Mutating a minibinder against a DUF2490 protein

Target, a DUF2490 domain-containing protein from Chitinophagaceae: MKIILLSISVMLAVKTANTQPLIIEGLAGNDYLFYQHLIAKKISDKSPFGIMHIANVSSFYQSNKVKKAAEVMNQAYITSKLNRSLTLLTGIFYSNATNVRIAAGIQYAAVFKNGLWVTVPRVDIMKNGSVELMSMLEFQPPVKEHTKLYVRLQVMSNYGPYQHNRSYQRVRLGVTIKGTQIGAGMNFDEYGKDTKVYVNTGIFLRKEIN

Starting binder, 63 residues: MKVKNLDSLPSPEESARYLSIAYDEIAEAGAEAGDSDEEVEERFEEFFEEYDAALDEAWESLR

Predicted starting complex, target first:
Amino acid sequence: MKIILLSISVMLAVKTANTQPLIIEGLAGNDYLFYQHLIAKKISDKSPFGIMHIANVSSFYQSNKVKKAAEVMNQAYITSKLNRSLTLLTGIFYSNATNVRIAAGIQYAAVFKNGLWVTVPRVDIMKNGSVELMSMLEFQPPVKEHTKLYVRLQVMSNYGPYQHNRSYQRVRLGVTIKGTQIGAGMNFDEYGKDTKVYVNTGIFLRKEIN
Amino acid sequence: MKVKNLDSLPSPEESARYLSIAYDEIAEAGAEAGDSDEEVEERFEEFFEEYDAALDEAWESLR
Repeated sequence: MKIILLSISVMLAVKTANTQPLIIEGLAGNDYLFYQHLIAKKISDKSPFGIMHIANVSSFYQSNKVKKAAEVMNQAYITSKLNRSLTLLTGIFYSNATNVRIAAGIQYAAVFKNGLWVTVPRVDIMKNGSVELMSMLEFQPPVKEHTKLYVRLQVMSNYGPYQHNRSYQRVRLGVTIKGTQIGAGMNFDEYGKDTKVYVNTGIFLRKEIN
Repeated sequence: MKVKNLDSLPSPEESARYLSIAYDEIAEAGAEAGDSDEEVEERFEEFFEEYDAALDEAWESLR
């Protein structure tokens, strides 16, 4: 409850700051409601520096206290463009599983016809910190006038010094109409040393706000 | 359609959105002019190359 309110409060504060890009998404799945956003803002038009905030929230339907009520991740970075393709990320990462961690990473991005590929290796700058790799491919070929196919694959793995911590694979297949995407999605979630797998399948809605 | 001068360095997401919109405009103009799909693709490839050059220029002006 309080963590969800914090995520909403951050989003409202950013909206009053007129940030770009702003990307929001929800997935109503069979096991949980999923929310994510990406917010980025340049410090000034000519600066290589900016800020970035990423939120992921899973709110589970089960009232059973054996399961978590929610999984929450928030990331806040100072960003520095190194060239057209590479961006340095330095900041904090919070989850309700790990609490606050200091993190640094490098974002590689390639924009191509009808698509975007992003890969982000990241480390915790902390004793016994984790390493993480995230990669995302987004592809939107036109199908009709004013309609594009929307395909997205996003994967992440996070390892501590001794064991696997967390991985996911997120798949989206739908259509894009004027910066809005709707379709079917699946989240595959893997937790801990045993890599226990959970699957959430449902309908997603995504909006790109400029 | 022509690439405008960039006032700032876009994010990857901004670039992807801009190119998607540009493709739509090129395709719409091509449909009105009776262009083939191949002609539309060629015009977009030229636009993409111009955008790529504009990005290089914007980055160089920052450095």

The site spans several target strands and nearby loops. It mixes nonpolar residues such as I23, V111, F112 and L116 with basic K42, K46, K81, R84, K113 and K148 and acidic E138 and E208. The binder meets it with an N-terminal loop and two helices. Nothing here was measured: every structure and outcome is a computed prediction. Each round mutates the running best, initially the starting binder, and is compared with it.

1. What does F48M do in the binder's second helix? It ranks better and becomes the running best. Methionine rests against target F112 just as phenylalanine did, and binder D52 gains a backbone hydrogen bond to target R84. A flexible nonpolar chain may let the helix settle more comfortably here than a rigid ring does.

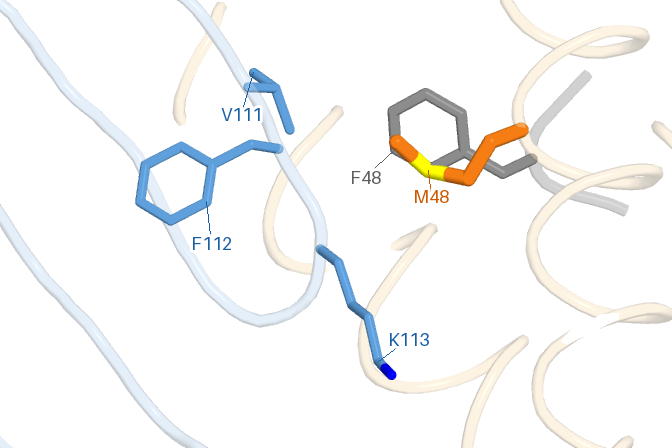
F48M beside target V111, F112 and K113, with the old side chain gray, the new one orange and target residues blue. Each close-up shows one of several predicted models, with close polar atoms joined by dashes; the description keeps to bonds found in a majority of the models.

2. How does S20E+W59A fare, with one mutation in each helix? The pair is expected to enhance affinity, and both mutations are carried forward. Binder S20 hydrogen-bonded to target K148, whereas E20 forms a salt bridge with it, a natural match of charges. Binder W59 lay against target K81, L82 and N83, and the small alanine keeps only N83. Elsewhere, binder S8 and L9 gain hydrogen bonds to target K42 while binder E14 loses its salt bridge there. Binder E13 trades target L38 for L116, and binder Y23 leaves target P142. The new charge pair is a plausible cause, but the credit cannot be divided.

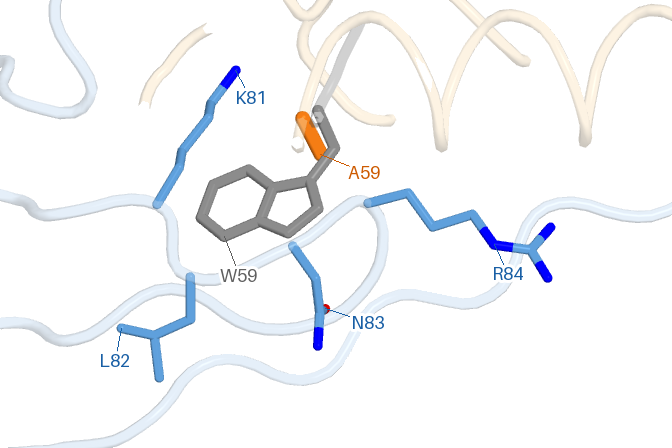
W59A with target K81, L82, N83 and R84.

3. What comes of D7W+S15P, in the N-terminal loop and first helix? This variant ranks far worse, and the model cannot place it reliably on the target. Binder D7 only grazed target D45, and binder S15 only grazed target V111, so lost contacts explain little. Proline lacks a backbone amide hydrogen and may disrupt the helix, although the bulky tryptophan could also be responsible.

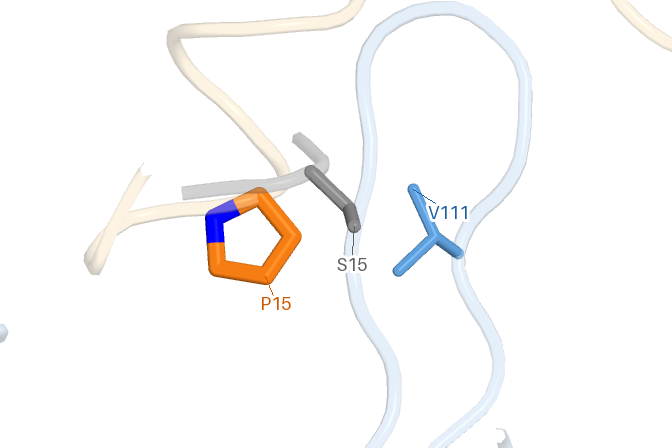
S15P near target V111, with the variant laid onto the earlier design's pose.

4. What is the effect of E13F+F44Q? A large reduction in affinity is expected, and no dependable binding pose emerges. Binder E13, in the first helix, nestled among target P21, I23, L116 and E208, while F44, in the second, lay against target K113. The mostly nonpolar surroundings of position 13 might seem to invite phenylalanine, but its ring may not fit. Glutamine at 44 also gives up a broad surface for the lysine's carbon chain. Either could account for the result.

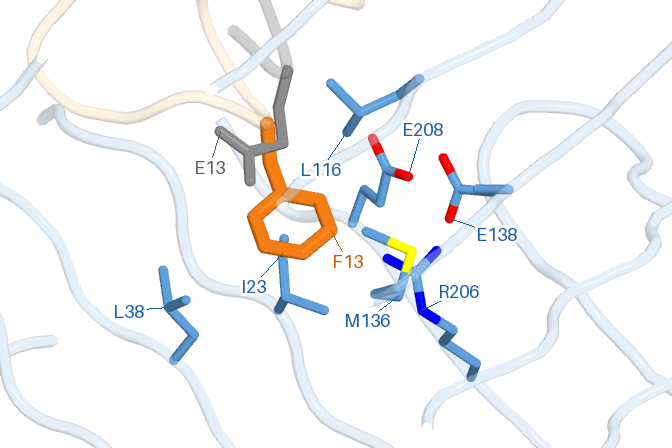
E13F among target I23, L38, L116, M136, E138, R206 and E208.

5. Where does Y23F+D52Y rank? It falls far below the running best, with its position on the target left uncertain. Binder Y23, in the first helix, contacted target K113, and binder D52, in the second, lay against target R84 and formed a salt bridge with it. Y23F removes only a hydroxyl, whereas D52Y swaps a small acid for a large neutral ring. The latter looks more disruptive, but neither is tested alone.

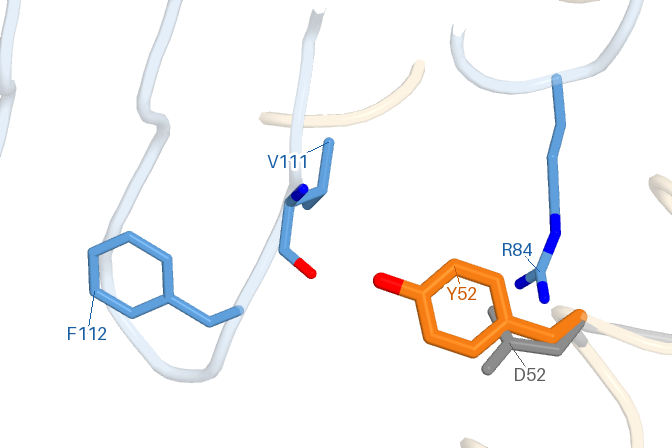
D52Y with target R84, V111 and F112, the variant overlaid on the earlier design's pose.

6. What happens with S61N, near the end of the second helix? The ranking is essentially unchanged, and the mutation is not kept. Serine had no consistent target contact, and asparagine merely brushes target K46. Binder R63 gains contact with K46, including a hydrogen bond between backbones, while binder L62 loses target S47. These shifts at the edge of the interface seem to cancel or to matter little.

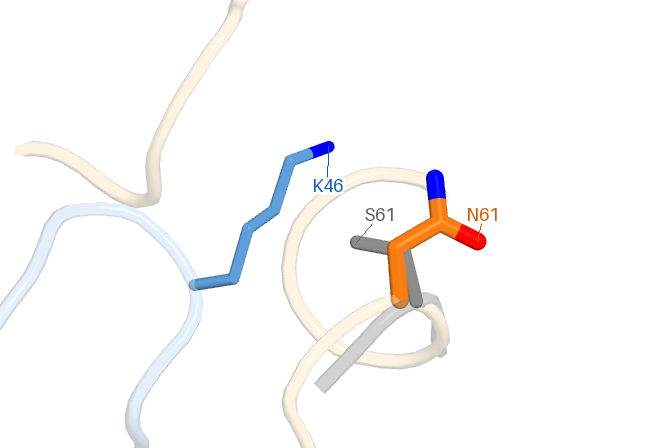
S61N beside target K46.

7. How does the binder respond to F44A? It ranks far worse, and the prediction no longer settles on a pose. Alanine removes the ring that lay against target K113, and this time the loss belongs to a single mutation. Together with round 4, it suggests that position 44 needs a large nonpolar side chain, whether to cover the lysine, to support the binder's own fold, or both.

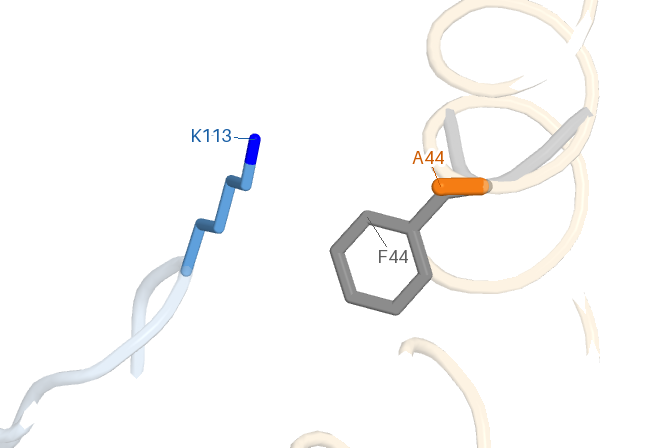
F44A near target K113, with the variant placed on the earlier design's pose.

8. What follows from E14Q+A16L, both in the first helix? The pair is expected to reduce affinity and is dropped. Binder E14 touched target N210, while Q14 instead meets target T19 and hydrogen-bonds to its backbone. Binder A16 skimmed target V111, G115 and L116, and leucine packs against V111, N114 and G115. Binder P12 gains target L116, but binder E13 loses target E208 and binder L62 loses target S47. The new contacts may come at the price of nudging the helix away from the target's C-terminal end.

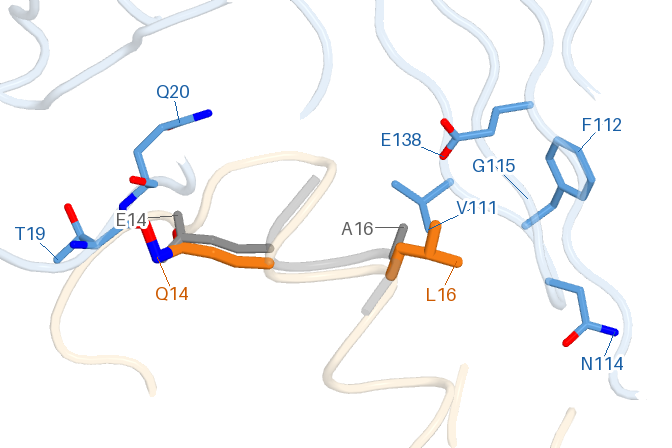
E14Q and A16L with target T19, Q20, V111, F112, N114, G115 and E138.

9. How does E13S+R17Q compare, with mutations one helical turn apart? It ranks far worse and yields no trustworthy pose. Serine has much less reach than binder E13 had toward target P21, I23, L116 and E208. Binder R17 formed salt bridges with target E138 and E208, despite the like charge of target R206 nearby, and neutral glutamine cannot replace them. Both losses are plausible causes.

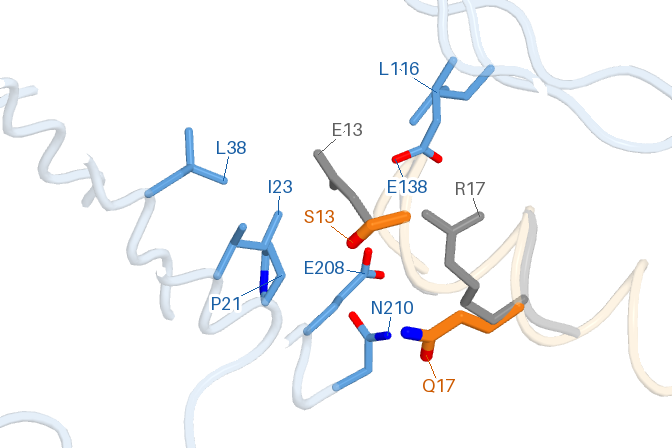
E13S and R17Q with target P21, I23, L38, L116, E138, E208 and N210, overlaid on the earlier design's pose.

10. What does S8L+E14Q bring? Predicted affinity drops sharply, and the binder's placement becomes unclear. Binder S8, in the loop, hydrogen-bonded to target K42 and touched D45, and leucine has no hydroxyl to offer these charged neighbours. Binder E14 contacted target N210. E14Q retained a pose in round 8, which casts suspicion on S8L, though the differing partner mutations prevent a firm verdict.

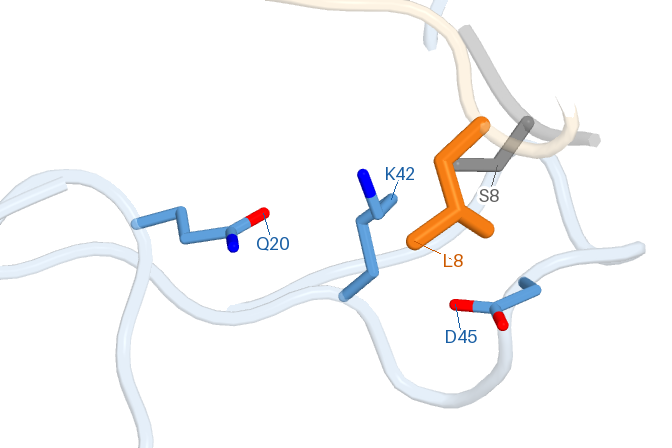
S8L with target Q20, K42 and D45, shown on the earlier design's pose.

11. What is the result of R17L+D52N? The design ranks far worse, without a credible arrangement on the target. Each helix loses a charge: binder R17 paired with target E138 and E208, and binder D52 with target R84. Asparagine keeps roughly the shape of aspartate, but neither it nor leucine can form a salt bridge. Charge matching probably matters at one or both positions.

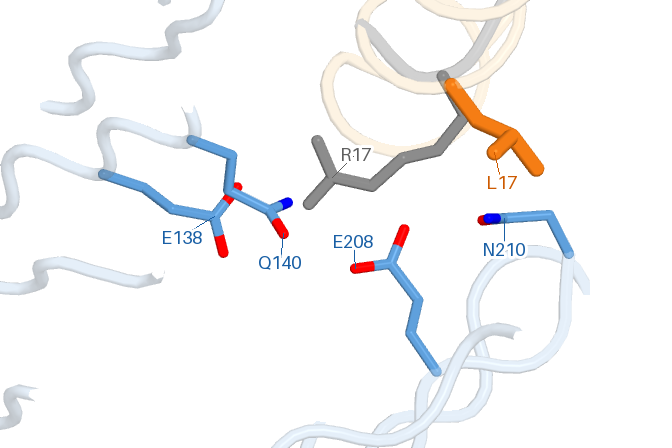
R17L with target E138, Q140, E208 and N210, the variant laid over the earlier design's pose.

12. How does E14I+R17Q turn out? A large loss of affinity is predicted, and the pose is unresolved. Isoleucine puts a nonpolar, branched side chain where binder E14 met polar target N210, and glutamine removes the charge that binder R17 offered target E138 and E208. Every variant lacking R17 has fared this badly, which points to the arginine, although each carried a second mutation.

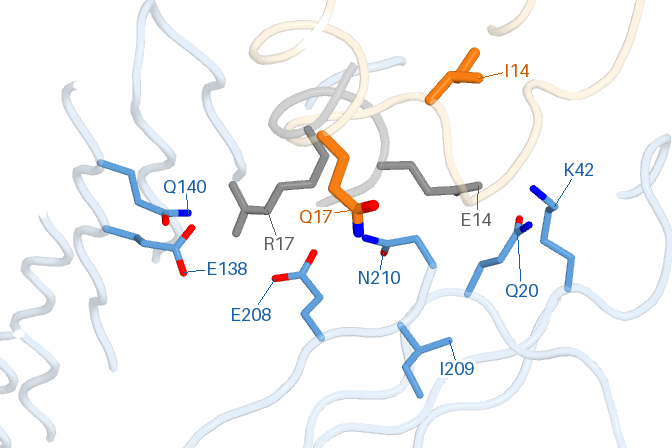
R17Q and E14I with target Q20, K42, E138, Q140, E208, I209 and N210, placed on the earlier design's pose.

13. What does E20Q+A53E do to the ranking? The variant lands far below the running best. Binder Q20 still touches target K148, but the salt bridge is gone. Position 53, in the second helix, has no regular target contact as either alanine or glutamate. Binder E13 and E14 also lose target E208 and N210, respectively. As in round 2, the result suggests that an acid suits position 20, though an indirect effect of A53E cannot be excluded.

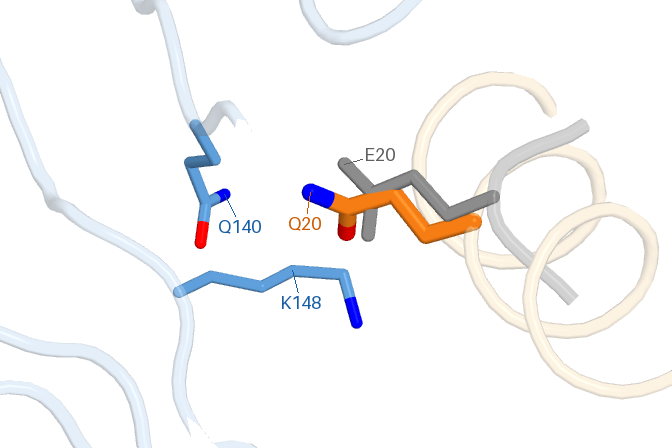
E20Q with target Q140 and K148.

14. How does L9I+L62Y perform, near opposite ends of the binder? It ranks better, and both mutations join the running best. Binder L9 touched target K81 and made a backbone hydrogen bond to target K42. Isoleucine lacks that bond but lies against K81, N83 and R84. Binder Y62 keeps leucine's partners, target K46, S47 and P48, and may cover them more fully with its ring. Binder D7 gains target K46, binder S8 exchanges packing against target D45 for a hydrogen bond to its backbone, and binder A59 leaves target N83. A closer fit at either end could explain the gain.

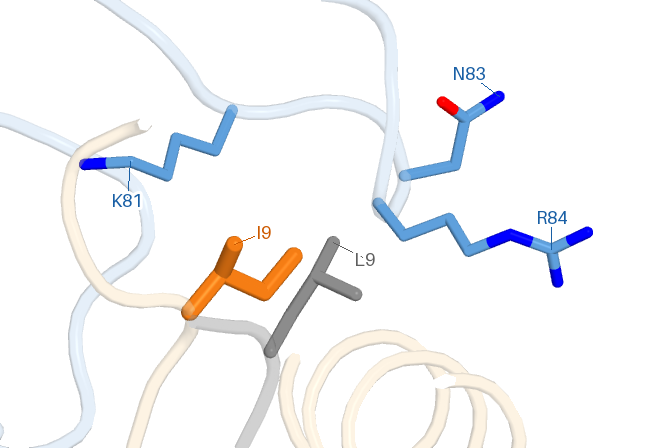
L9I with target K81, N83 and R84.

15. What difference does Y18K make in the first helix? It is expected to reduce affinity, so the running best stands. Neither side chain touches the target consistently, so direct contacts do not explain the result. Binder E14, D56 and Y62 lose contacts with target N210, R84 and K46, respectively. The tyrosine may help hold the binder in shape.

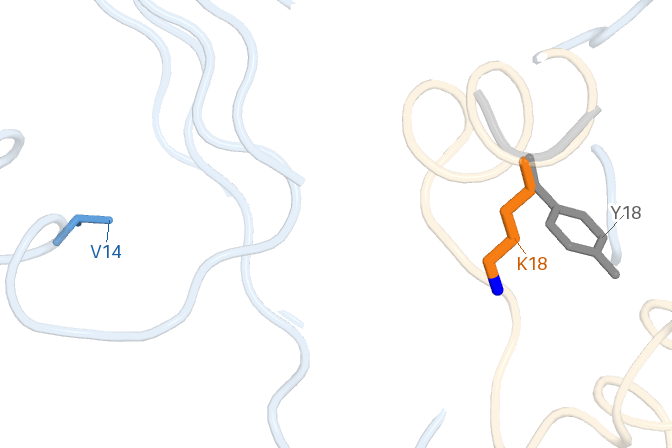
Y18K with target V14.

The best design overall comes from round 14 and carries L9I+S20E+F48M+W59A+L62Y. It ranks far better than the starting binder, and its interface is predicted with confidence.

Final binder: MKVKNLDSIPSPEESARYLEIAYDEIAEAGAEAGDSDEEVEERFEEFMEEYDAALDEAAESYR

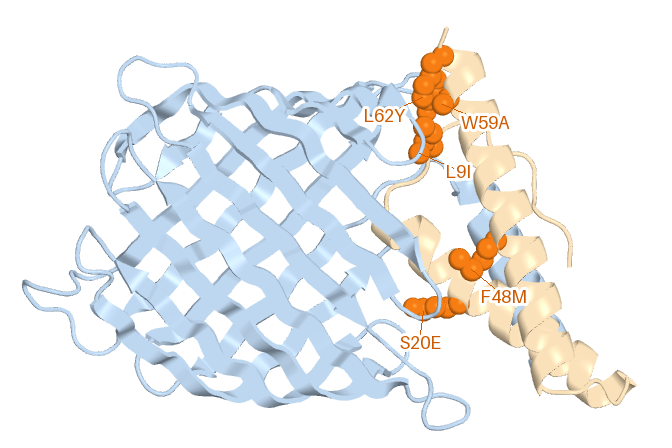
The final complex, with the target pale blue, the binder pale orange and the side chains that differ from the start as orange spheres.

Against this target, the predictions favor matched charges along both binder helices: R17 facing target E138 and E208, E20 facing target K148, and acids at 52 and 56 beside target R84. Binder E41 also pairs with target K113, though neither it nor D56 was varied. A large nonpolar residue at binder position 44, against K113, has direct support from a single mutation, as does methionine over phenylalanine at 48.

Paired mutations give more tentative support to a small hydrogen-bonding residue at binder position 8 for target K42 and D45, isoleucine at 9 for target K81, N83 and R84, and glutamate at 13 among target P21, I23, L116 and E208. They also favor tyrosine at 62 against the target's K46 to P48 loop, and show no need for tryptophan at 59. The predictions argue against neutralizing the salt bridges at 17, 20 and 52, shrinking F44, putting proline at 15 or replacing Y18 with lysine, and they give no reason to add bulk at 13 or 16.